Swap by swap: a nanobody against an MIP18 family-like domain

The target is a bacterial MIP18 family-like domain-containing protein, and the binder is a nanobody, numbered here sequentially along its chain.

Target sequence: MARKPFLRSEKLTFEDSEAPESENPEQELPGPEDRELTPLEEDIRLVLKSVYDPEVPVDIYDLGLVYNFSVNCEGKVDVKMTLTSPACPVAGTLPIEVESKIKDIDGITQCNVDLVWDPPWDPSMMTEAARLKLIL

Starting nanobody, the first parent sequence: QVKLEESGGGLVQAGRSLRLSCAASEHSSDIIVSGWFRQAPGKERESVAVIVSSIDFTSYADSVKGRFTISRDNAKKTLYLQMNSLKPEDTAVYYCAAKDKWNRLEWSWGQGTQVTVSS

Predicted complex (target, then binder):
């Protein structure tokens, strides 16, 4: 069952700015957020895009493994993510890599990575960019 | 590194079928992505079909959807491309390709096998 339960980063303070309409829809559908990210949230997203799955040569963000992330005003990050299979023999190493890389971002004080299995991941959760990376 | 060898190419009449095979002779257990590519004379090499068995993913070029089927026999460590309803525009050198867990960003390529479809 494919599902995108993206609940996004938190704490975006919106002023009543007009939402810019994009004339060119992105092929990369944003994960949990289609609004402007703060600079810190953008840094978190870029780190997630730098972490690769050990079995599929696509970063975990485009693979759809990150179900949600948030950062609070004190710099604490919470990430909910999954793996392509619960039987993955490296299930303990990928969340540690994510935690370590996010903690290296200036402004981050803590990072908690919660490995979840519901909903189970399936290939329909991949972005179009992920699909292109697999065939190119 | 993974070593790949294609077989099954040849001359075939339009509308007929061929099946290509690709054997991996070394490090075949390390393969994480497999695919078939083709290159017609004067054109860039293009992706035809890709399979990632660990996540049950396949992808096909639009020009071959419904006619070609990629599959992998894990016991034999052999990748297949079933090509049905062949057309003259399918004429190309077909390459087997794989990415392994030790070099995930680059394809390893077979030598290629010629497929020629006569009208």
């Amino acid at each position: 069952m494919a599902r995108k339960p993206f609940l996004r980063s938190e704490k975006l303070t919106f002023e009543d700015s007009e939402a810019p309409e994009s004339e060119n829809p992105e092929q990369e559908l944003p994960g949990p957020e289609d609004r402007e990210l703060t600079p810190l949230e953008e840094d978190i997203r870029l780190v997630l895009k730098s972490v690769y799955d050990p079995e599929v040569p696509v970063d975990i963000y485009d693979l759809g493994l990150v179900y949600n992330f948030s950062v609070n005003c004190e710099g604490k990050v919470d990430v909910k993510m999954t793996l392509t299979s619960p039987a993955c023999p490296v299930a303990g190493t990928l969340p540690i890599e994510v935690e370590s890389k996010i903690k290296d971002i200036d402004g981050i004080t803590q990072c908690n990575v919660d490995l979840v299995w519901d909903p189970p991941w399936d290939p329909s959760m991949m972005t179009e960019a992920a699909r292109l990376k697999l065939i190119l | 590194q993974v070593k790949l060898e294609e077989s099954g190419g040849g001359l075939v009449q339009a509308g007929r079928s061929l099946r290509l095979s690709c054997a991996a002779s070394e490090h075949s257990s390390d393969i994480i992505v497999s695919g078939w590519f083709r290159q017609a004379p004067g054109k860039e090499r293009e992706s035809v079909a890709v399979i990632v068995s660990s996540i049950d993913f396949t992808s096909y070029a639009d020009s071959v959807k419904g006619r070609f089927t990629i599959s992998r026999d894990n016991a034999k460590k052999t990748l297949y491309l079933q090509m049905n309803s062949l057309k003259p525009e399918d004429t190309a050198v077909y390459y087997c390709a794989a990415k392994d867990k030790w070099n995930r960003l680059e394809w390893s390529w077979g030598q290629g096998t010629q497929v020629t479809v006569s009208s």

All the structures described here, and every rise, fall or tie in binding, are computational estimates, not measurements.

The first candidate combines Val52Trp + Phe57Ile + Lys99Glu. In the parent sequence, Val52 and Phe57 sit in the second binding loop, CDR2. Val52 packs against the target's Leu134, while Phe57 covers Met126, Arg131 and Leu134. Lys99, in CDR3, only grazes the target's Lys133. Per the model, binding moves sharply downward with these swaps, and the parent sequence stays as it was. No trustworthy pose comes back, so there are no new contacts to read. Tryptophan is far bulkier than valine, so crowding at Leu134 is one possible cause, but three swaps arrived together.

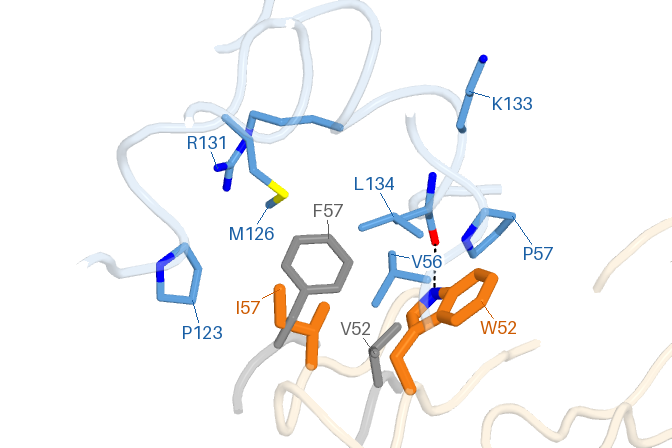
Close-up of Val52Trp + Phe57Ile, with old side chains in gray, new ones in orange and target residues including Met126, Arg131 and Leu134 in blue. Dashes in these pictures mark polar contacts in a single prediction; the text follows the consensus of the predictions, so the two can differ.

The next candidate carries Ser54Ala + Ile55Thr + Arg104Pro. Ser54 lightly meets the target's Glu55 and Val56. Its CDR2 neighbor Ile55 packs against Val56, Thr84 and Trp121. In CDR3, Arg104 hydrogen-bonds to the backbone of the target's Asp53 and lies on Pro54. With these swaps the nanobody is predicted to bind much less strongly, so none is kept. Again the model settles on no reliable pose. Threonine is more polar than isoleucine and may suit that greasy contact poorly, though the trio cannot be untangled here.

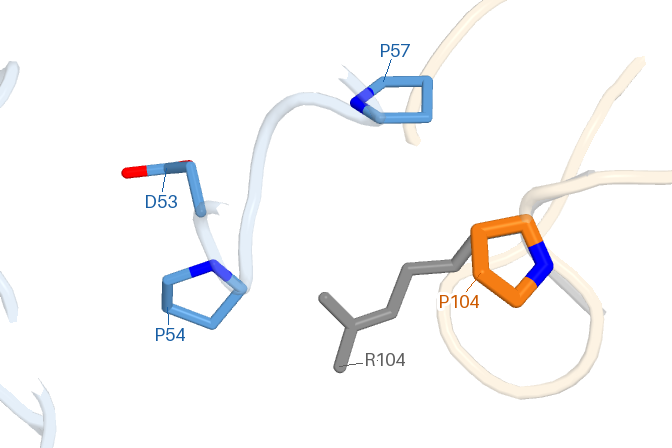
Close-up of Arg104Pro, with the variant laid onto the earlier design's pose, near the target's Asp53, Pro54 and Pro57.

Another candidate pairs Val52Ala + Asp56Glu, both in CDR2. Val52 packs on the target's Leu134, and Asp56 just reaches Pro123. Predicted binding strength for this variant seems lower than for the parent sequence, which remains in place. Ala52 has no lasting contact with the target, while Glu56 still only brushes Pro123. Other binder residues gain contacts: Ser47 hydrogen-bonds to the backbone of Ile135, Phe57 packs on Ile135, and Lys99 on Pro57. These don't appear to compensate. Alanine's small side chain probably leaves Leu134 poorly covered, although Asp56Glu may contribute.

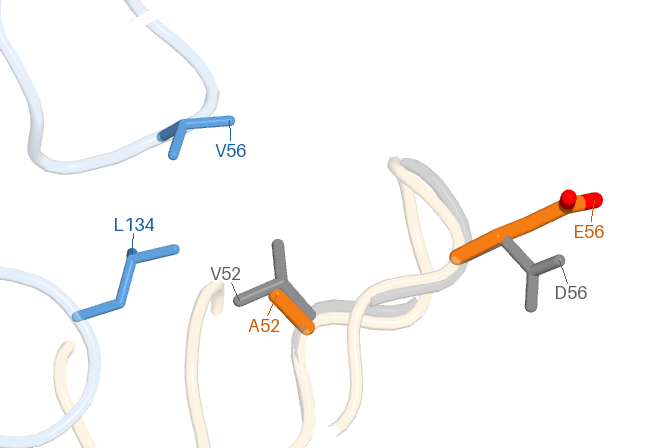
Close-up of Val52Ala + Asp56Glu, with the target's Val56 and Leu134.

Now comes Lys99Arg in CDR3, where the lysine makes only slight contact with the target's Lys133. This candidate may well bind the target more tightly than the parent sequence, according to the model, so Arg99 is carried forward. The arginine hydrogen-bonds to the backbone of Lys133 and Leu134 and packs on Leu134. Elsewhere, Ser47 gains a hydrogen bond to the backbone of Ile135, and Phe57 packs on Ile135. Arginine's longer, strongly polar side chain likely makes better use of the exposed backbone here.

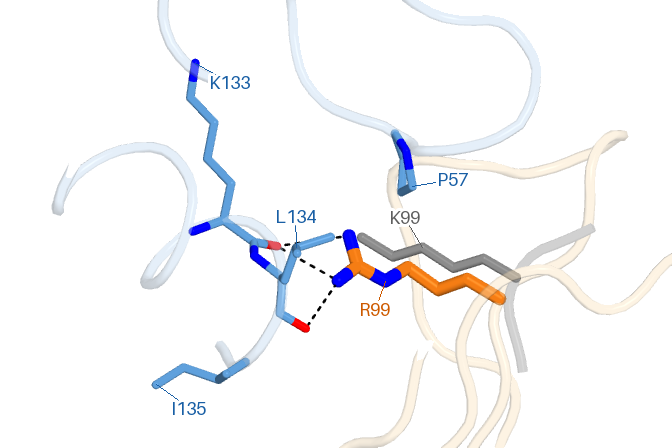
Close-up of Lys99Arg, with the target's Pro57, Lys133, Leu134 and Ile135.

On that new parent sequence, the candidate is Ile32Leu + Arg104Pro. Ile32, in CDR1, packs on the target's Pro57. Arg104 keeps its hydrogen bond to the backbone of Asp53 and its contact with Pro54. Per the model, binding moves upward, and both swaps join the parent sequence. Leu32 now packs on Glu55 as well as Pro57, while Pro104 has only a light touch on Pro57. The broader contact from leucine may outweigh the lost hydrogen bond, but the pair was not tested separately.

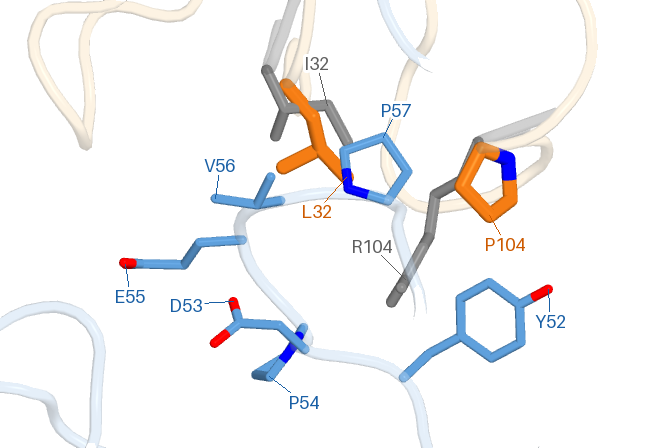
Close-up of Ile32Leu + Arg104Pro, with target residues including Asp53, Pro54, Glu55 and Pro57.

The following candidate is Leu32Ile + Asp56Gly + Arg99Lys. Leu32 packs on the target's Glu55 and Pro57, Asp56 skims Pro123, and Arg99 hydrogen-bonds to the backbone of Lys133 and Leu134. With these three swaps, the nanobody is predicted to bind less strongly, and the parent sequence is unchanged. Ile32 loses Glu55, Lys99 keeps only the hydrogen bond at Lys133, and Gly56 still skims Pro123. New packing by Phe57 on Pro123 and Trp107 on Ile135 doesn't seem to make up the difference. Lysine probably replaces only part of arginine's polar contact, though the other swaps may matter too.

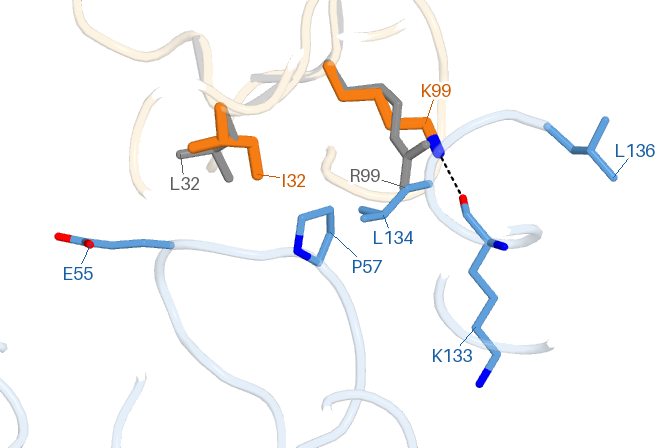
Close-up of Leu32Ile + Arg99Lys, with the old binder laid onto the new pose, near the target's Glu55, Pro57, Lys133 and Leu134.

Next is Leu32Ile + Phe57Gly. Leu32 contacts the target's Glu55 and Pro57, and Phe57 packs on Met126, Leu134 and Ile135. Predicted binding strength for this candidate seems far lower than for the parent sequence, and neither swap is retained. The model offers no dependable pose. Glycine has no side chain to cover those hydrophobic residues, which plausibly accounts for much of the drop, although Leu32Ile came with it.

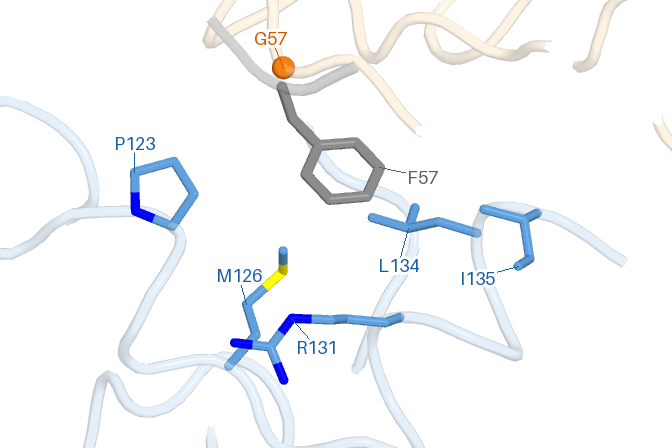
Close-up of Phe57Gly, with the variant laid onto the earlier design's pose, near target residues including Met126, Leu134 and Ile135.

Then there is Asp56Glu + Arg99Ser. Asp56 makes a marginal contact with the target's Pro123, while Arg99 hydrogen-bonds to the backbone of Lys133 and Leu134. The model expects this candidate to bind far less tightly than the parent sequence, which stays put. It gives no pose worth interpreting. Serine is polar but short, so it may fail to replace arginine's reach, with the caveat that Asp56 changed too.

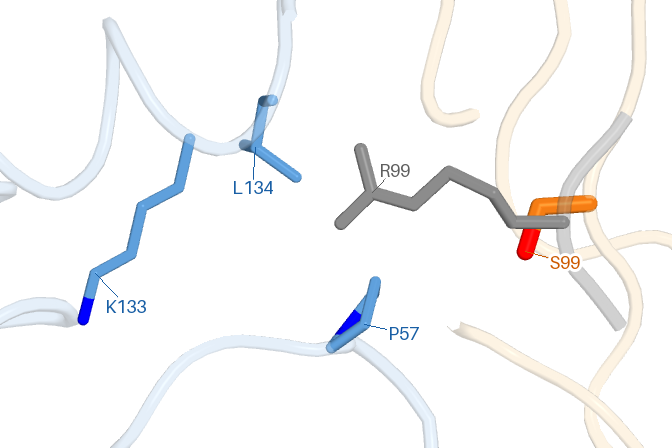
Close-up of Arg99Ser, with the target's Pro57, Lys133 and Leu134.

Val33Leu changes a CDR1 residue that packs on the target's Pro57. Per the model, binding moves neither up nor down, and Val33 is kept. Leu33 reaches both Pro57 and Leu134, and Pro104 now packs on Pro57. In exchange, Val52 loses Leu134 and Phe57 loses Ile135. The larger hydrophobic side chain seems to trade contacts with its neighbors instead of adding to them.

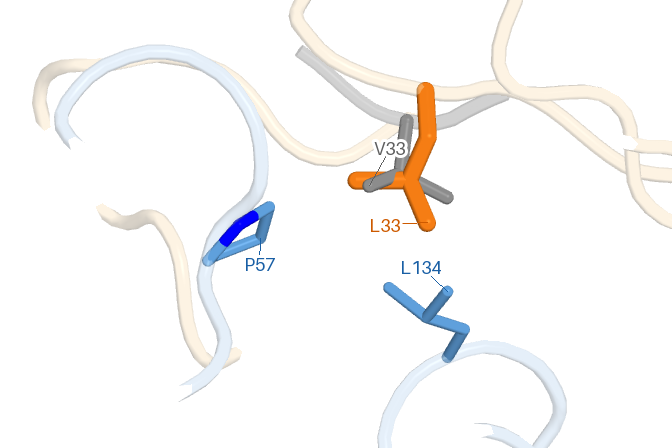
Close-up of Val33Leu, with the target's Pro57 and Leu134.

Leu32Phe returns to the CDR1 position that packs on the target's Glu55 and Pro57. Edited this way, the nanobody is predicted to bind less strongly, so Leu32 stays. Phe32 still packs on both residues, and there are gains elsewhere: Phe57 on Pro123 and Arg99 on Leu134. The contacts therefore don't explain the loss.

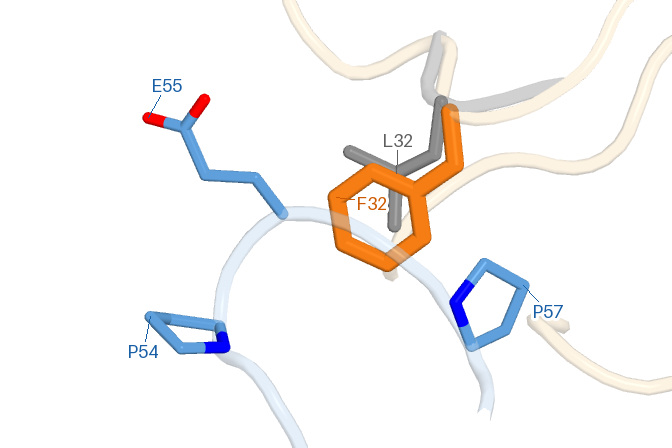
Close-up of Leu32Phe, with the target's Pro54, Glu55 and Pro57.

Another candidate brings Phe57Trp + Trp102Glu + Leu105His. Phe57 packs on the target's Met126, Leu134 and Ile135. In CDR3, Trp102 has no stable target contact, and Leu105 barely reaches Tyr52 and Pro57. Predicted binding strength seems higher than for the parent sequence, and all three swaps are carried forward. Trp57 spans Pro123, Met126, Arg131, Leu134 and Ile135. His105 packs on Tyr52 and Pro57, while Glu102 still touches nothing steadily. Tryptophan's larger aromatic surface is a likely contributor, but the trio shares the credit.

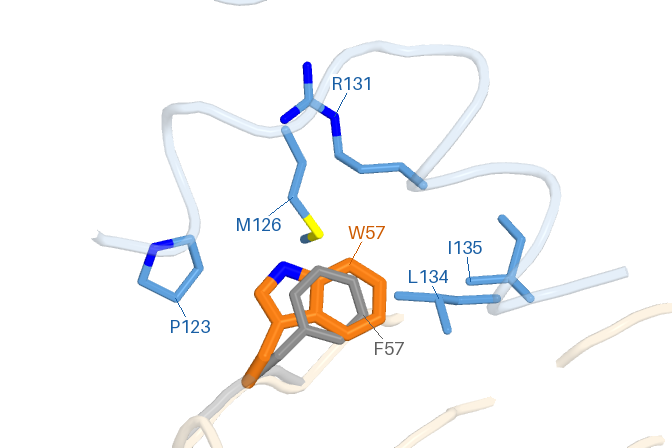
Close-up of Phe57Trp, with the target's Pro123, Met126, Arg131, Leu134 and Ile135.

With those swaps in the parent sequence, Val52Tyr + Ser59Leu is tried in CDR2. Val52 packs on the target's Leu134, and Ser59 makes slight contact with Ile135. The model suggests this candidate may well bind far less tightly than the parent sequence, which is left alone. No credible pose emerges. Tyrosine is much larger than valine and may not fit in the same space, although Ser59Leu also adds bulk.

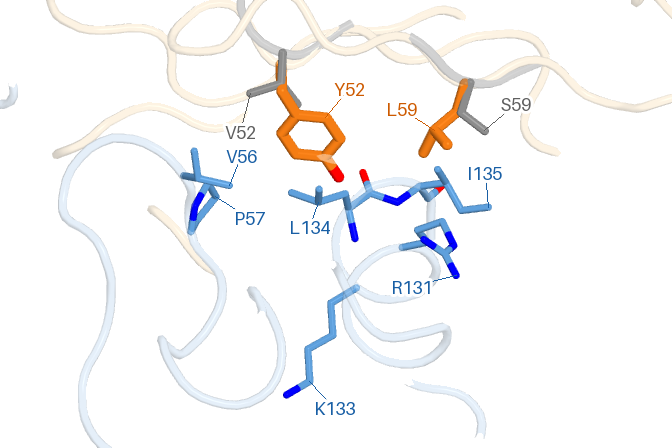
Close-up of Val52Tyr + Ser59Leu, with the variant laid onto the earlier design's pose, near target residues including Leu134 and Ile135.

Ser28Ala + Ser54Ala + Lys101Arg spreads its swaps over all three binding loops. Ser28 has no steady target contact, Ser54 lightly meets the target's Glu55 and Val56, and Lys101 grazes Pro54. Per the model, binding stays about level, and the parent sequence is unchanged. Arg101 forms a salt bridge with Glu55 and a hydrogen bond to the backbone of Pro54. Ala54 keeps only a faint touch on Glu55, and Ala28 remains uninvolved. The new polar contacts may be offset by costs that the contacts don't reveal.

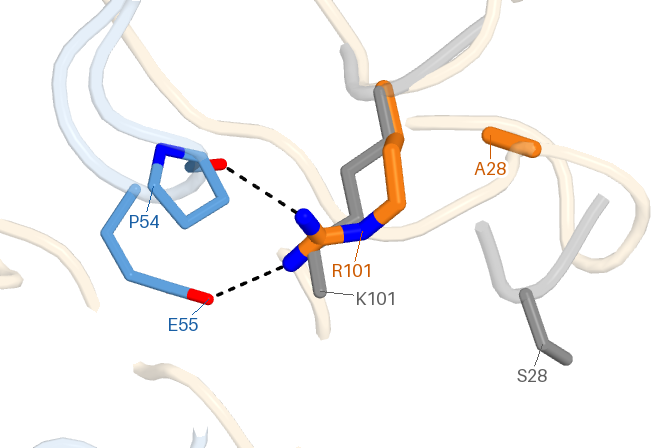
Close-up of Ser28Ala + Lys101Arg, with the target's Pro54 and Glu55.

The candidate Val52Leu + Trp57Ile + Arg99Trp changes three contacting positions. Val52 packs on the target's Leu134. Trp57 covers Pro123, Met126, Arg131, Leu134 and Ile135, and Arg99 hydrogen-bonds to the backbone of Lys133 and Leu134. Edited this way, the nanobody is predicted to bind much less strongly, and nothing is adopted. The pose can't be trusted. Isoleucine lacks tryptophan's broad aromatic surface, a plausible part of the loss, but the three effects can't be separated.

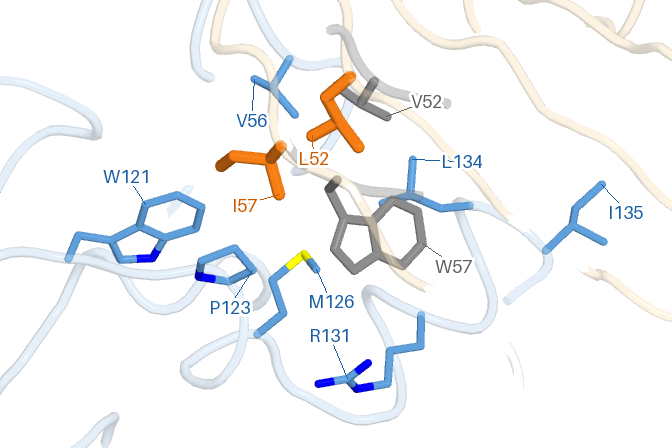
Close-up of Val52Leu + Trp57Ile, with target residues including Pro123, Met126, Arg131, Leu134 and Ile135.

Next, Leu32Gly + Ile55Lys + Pro104Thr. Leu32 packs on the target's Glu55 and Pro57, Ile55 on Val56, Thr84, Trp121 and Pro123, and Pro104 makes a light contact with Pro57. Predicted binding strength seems far below that of the parent sequence, which is retained. Once more, the model has no pose it can stand behind. Placing lysine's charge among largely hydrophobic contacts is probably costly, though losing the leucine side chain could also hurt.

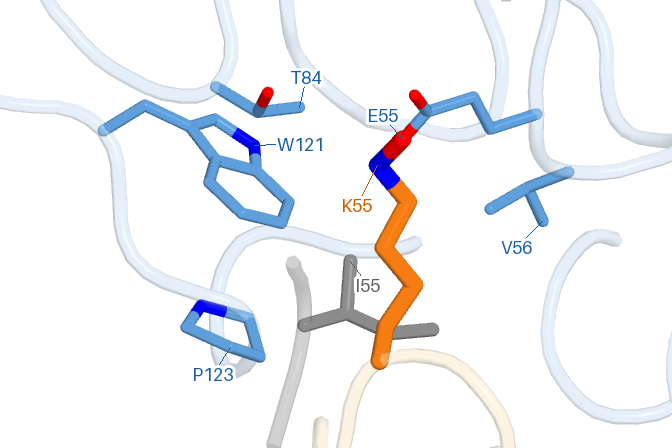
Close-up of Ile55Lys, with the target's Glu55, Val56, Thr84, Trp121 and Pro123.

Trp107Arg alters a CDR3 residue that hydrogen-bonds to the backbone of the target's Leu136 and packs against that same residue. This candidate may well bind the target as tightly as the parent sequence, by the model's estimate, and Trp107 stays. Arg107 keeps both contacts, while Ser59 gains packing on Ile135. Arginine is long and polar enough to stand in for tryptophan here, which likely explains the tie.

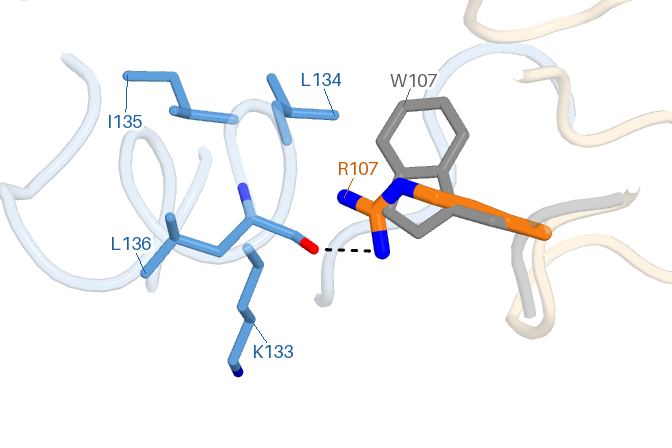
Close-up of Trp107Arg, with the target's Lys133, Leu134, Ile135 and Leu136.

Val50Tyr + Arg99Val joins CDR2 to CDR3. Val50 packs on the target's Ile135, and Arg99 hydrogen-bonds to the backbone of Lys133 and Leu134. Per the model, binding moves steeply downward, so both original residues remain. The pose shifts. Tyr50 packs on Leu134 and Ile135, but Val99 has no steady contact. Ser54 gains packing on Glu55 and a hydrogen bond to its backbone, while Ser47 loses its hydrogen bond at Ile135, Trp57 its packing there, and His105 its packing on Pro57. Valine's side chain cannot hydrogen-bond, a likely part of the problem, though Tyr50 may also disturb the fit.

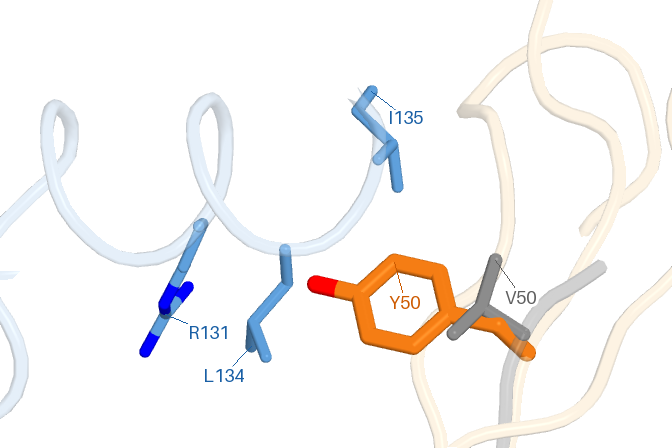
Close-up of Val50Tyr, with the target's Arg131, Leu134 and Ile135.

Leu32Tyr + Trp107Val changes CDR1 and CDR3. Leu32 packs on the target's Glu55 and Pro57; Trp107 packs on Leu136 and hydrogen-bonds to its backbone. With this pair, the nanobody is predicted to bind far less strongly, and the parent sequence stands. Tyr32 adds Val56 to its contacts, but Val107 barely meets Leu136. Val33 and Phe37 now pack on Leu136, and Ser54 hydrogen-bonds to the backbone of Glu55. Ser47 loses its hydrogen bond at Ile135, Trp57 its packing there, and His105 its packing on Tyr52. Valine cannot replace the side-chain hydrogen bond at 107, which may contribute, but Tyr32 is not cleared.

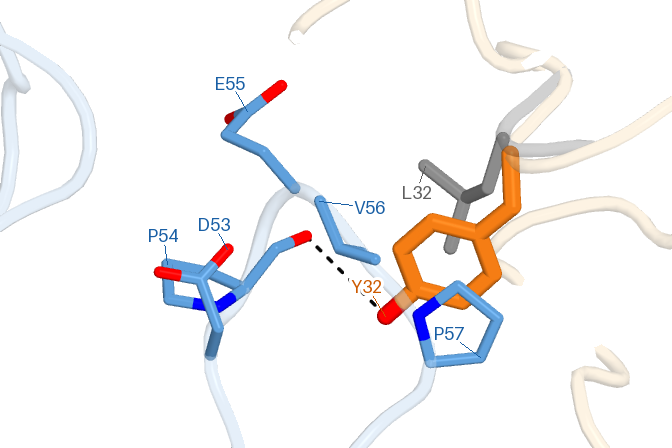
Close-up of Leu32Tyr, with target residues including Glu55, Val56 and Pro57.

That closes the series. The overall best is the parent sequence carrying Ile32Leu + Phe57Trp + Lys99Arg + Trp102Glu + Arg104Pro + Leu105His, predicted to bind far more strongly than the starting nanobody.

Final nanobody: QVKLEESGGGLVQAGRSLRLSCAASEHSSDILVSGWFRQAPGKERESVAVIVSSIDWTSYADSVKGRFTISRDNAKKTLYLQMNSLKPEDTAVYYCAARDKENPHEWSWGQGTQVTVSS

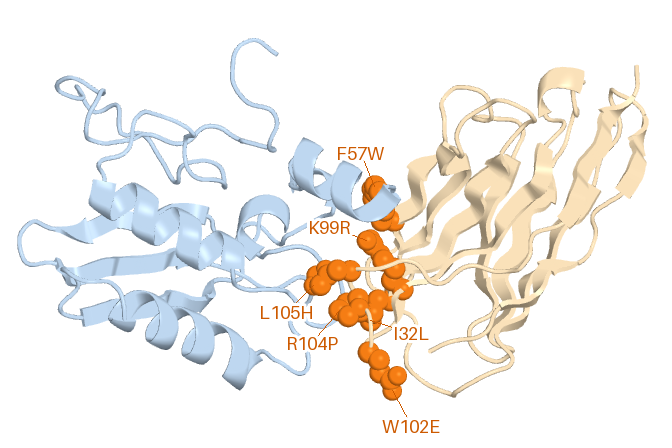
The whole final complex, with the target in pale blue, the binder in pale orange and the side chains that differ from the start as orange spheres.

For this target, the predictions favor a hydrophobic CDR2 flanked by well-placed polar contacts. Position 57 favors a large aromatic side chain, ideally tryptophan, over Pro123, Met126, Arg131, Leu134 and Ile135; isoleucine and glycine appeared only in losing combinations. Position 55 favors isoleucine against Val56, Thr84, Trp121 and Pro123, and the candidates with threonine or lysine there did badly. Position 52 favors valine on Leu134, since every combination that made it larger or smaller lost ground, though none tested it alone.

At position 99, arginine is the clearest preference: it improved the prediction by itself, through hydrogen bonds to the backbone of Lys133 and Leu134. Avoid glutamate, serine, valine or tryptophan there, with the caution that each was tested alongside other swaps. Position 32 favors leucine near Glu55 and Pro57; phenylalanine alone weakened the prediction despite similar contacts. Position 107 needs a side chain that can both pack on Leu136 and hydrogen-bond to its backbone. Tryptophan and arginine both serve, while valine came with a large loss in a paired test.

Some positions are more forgiving. Leucine is tolerated at 33, and proline at 104 is compatible with the best design. Histidine at 105 packs on Tyr52 and Pro57, but its own share of the gain is unknown. Extra contacts are not enough by themselves: the predictions favor adding them only where the packing around Leu134 and Ile135 stays intact.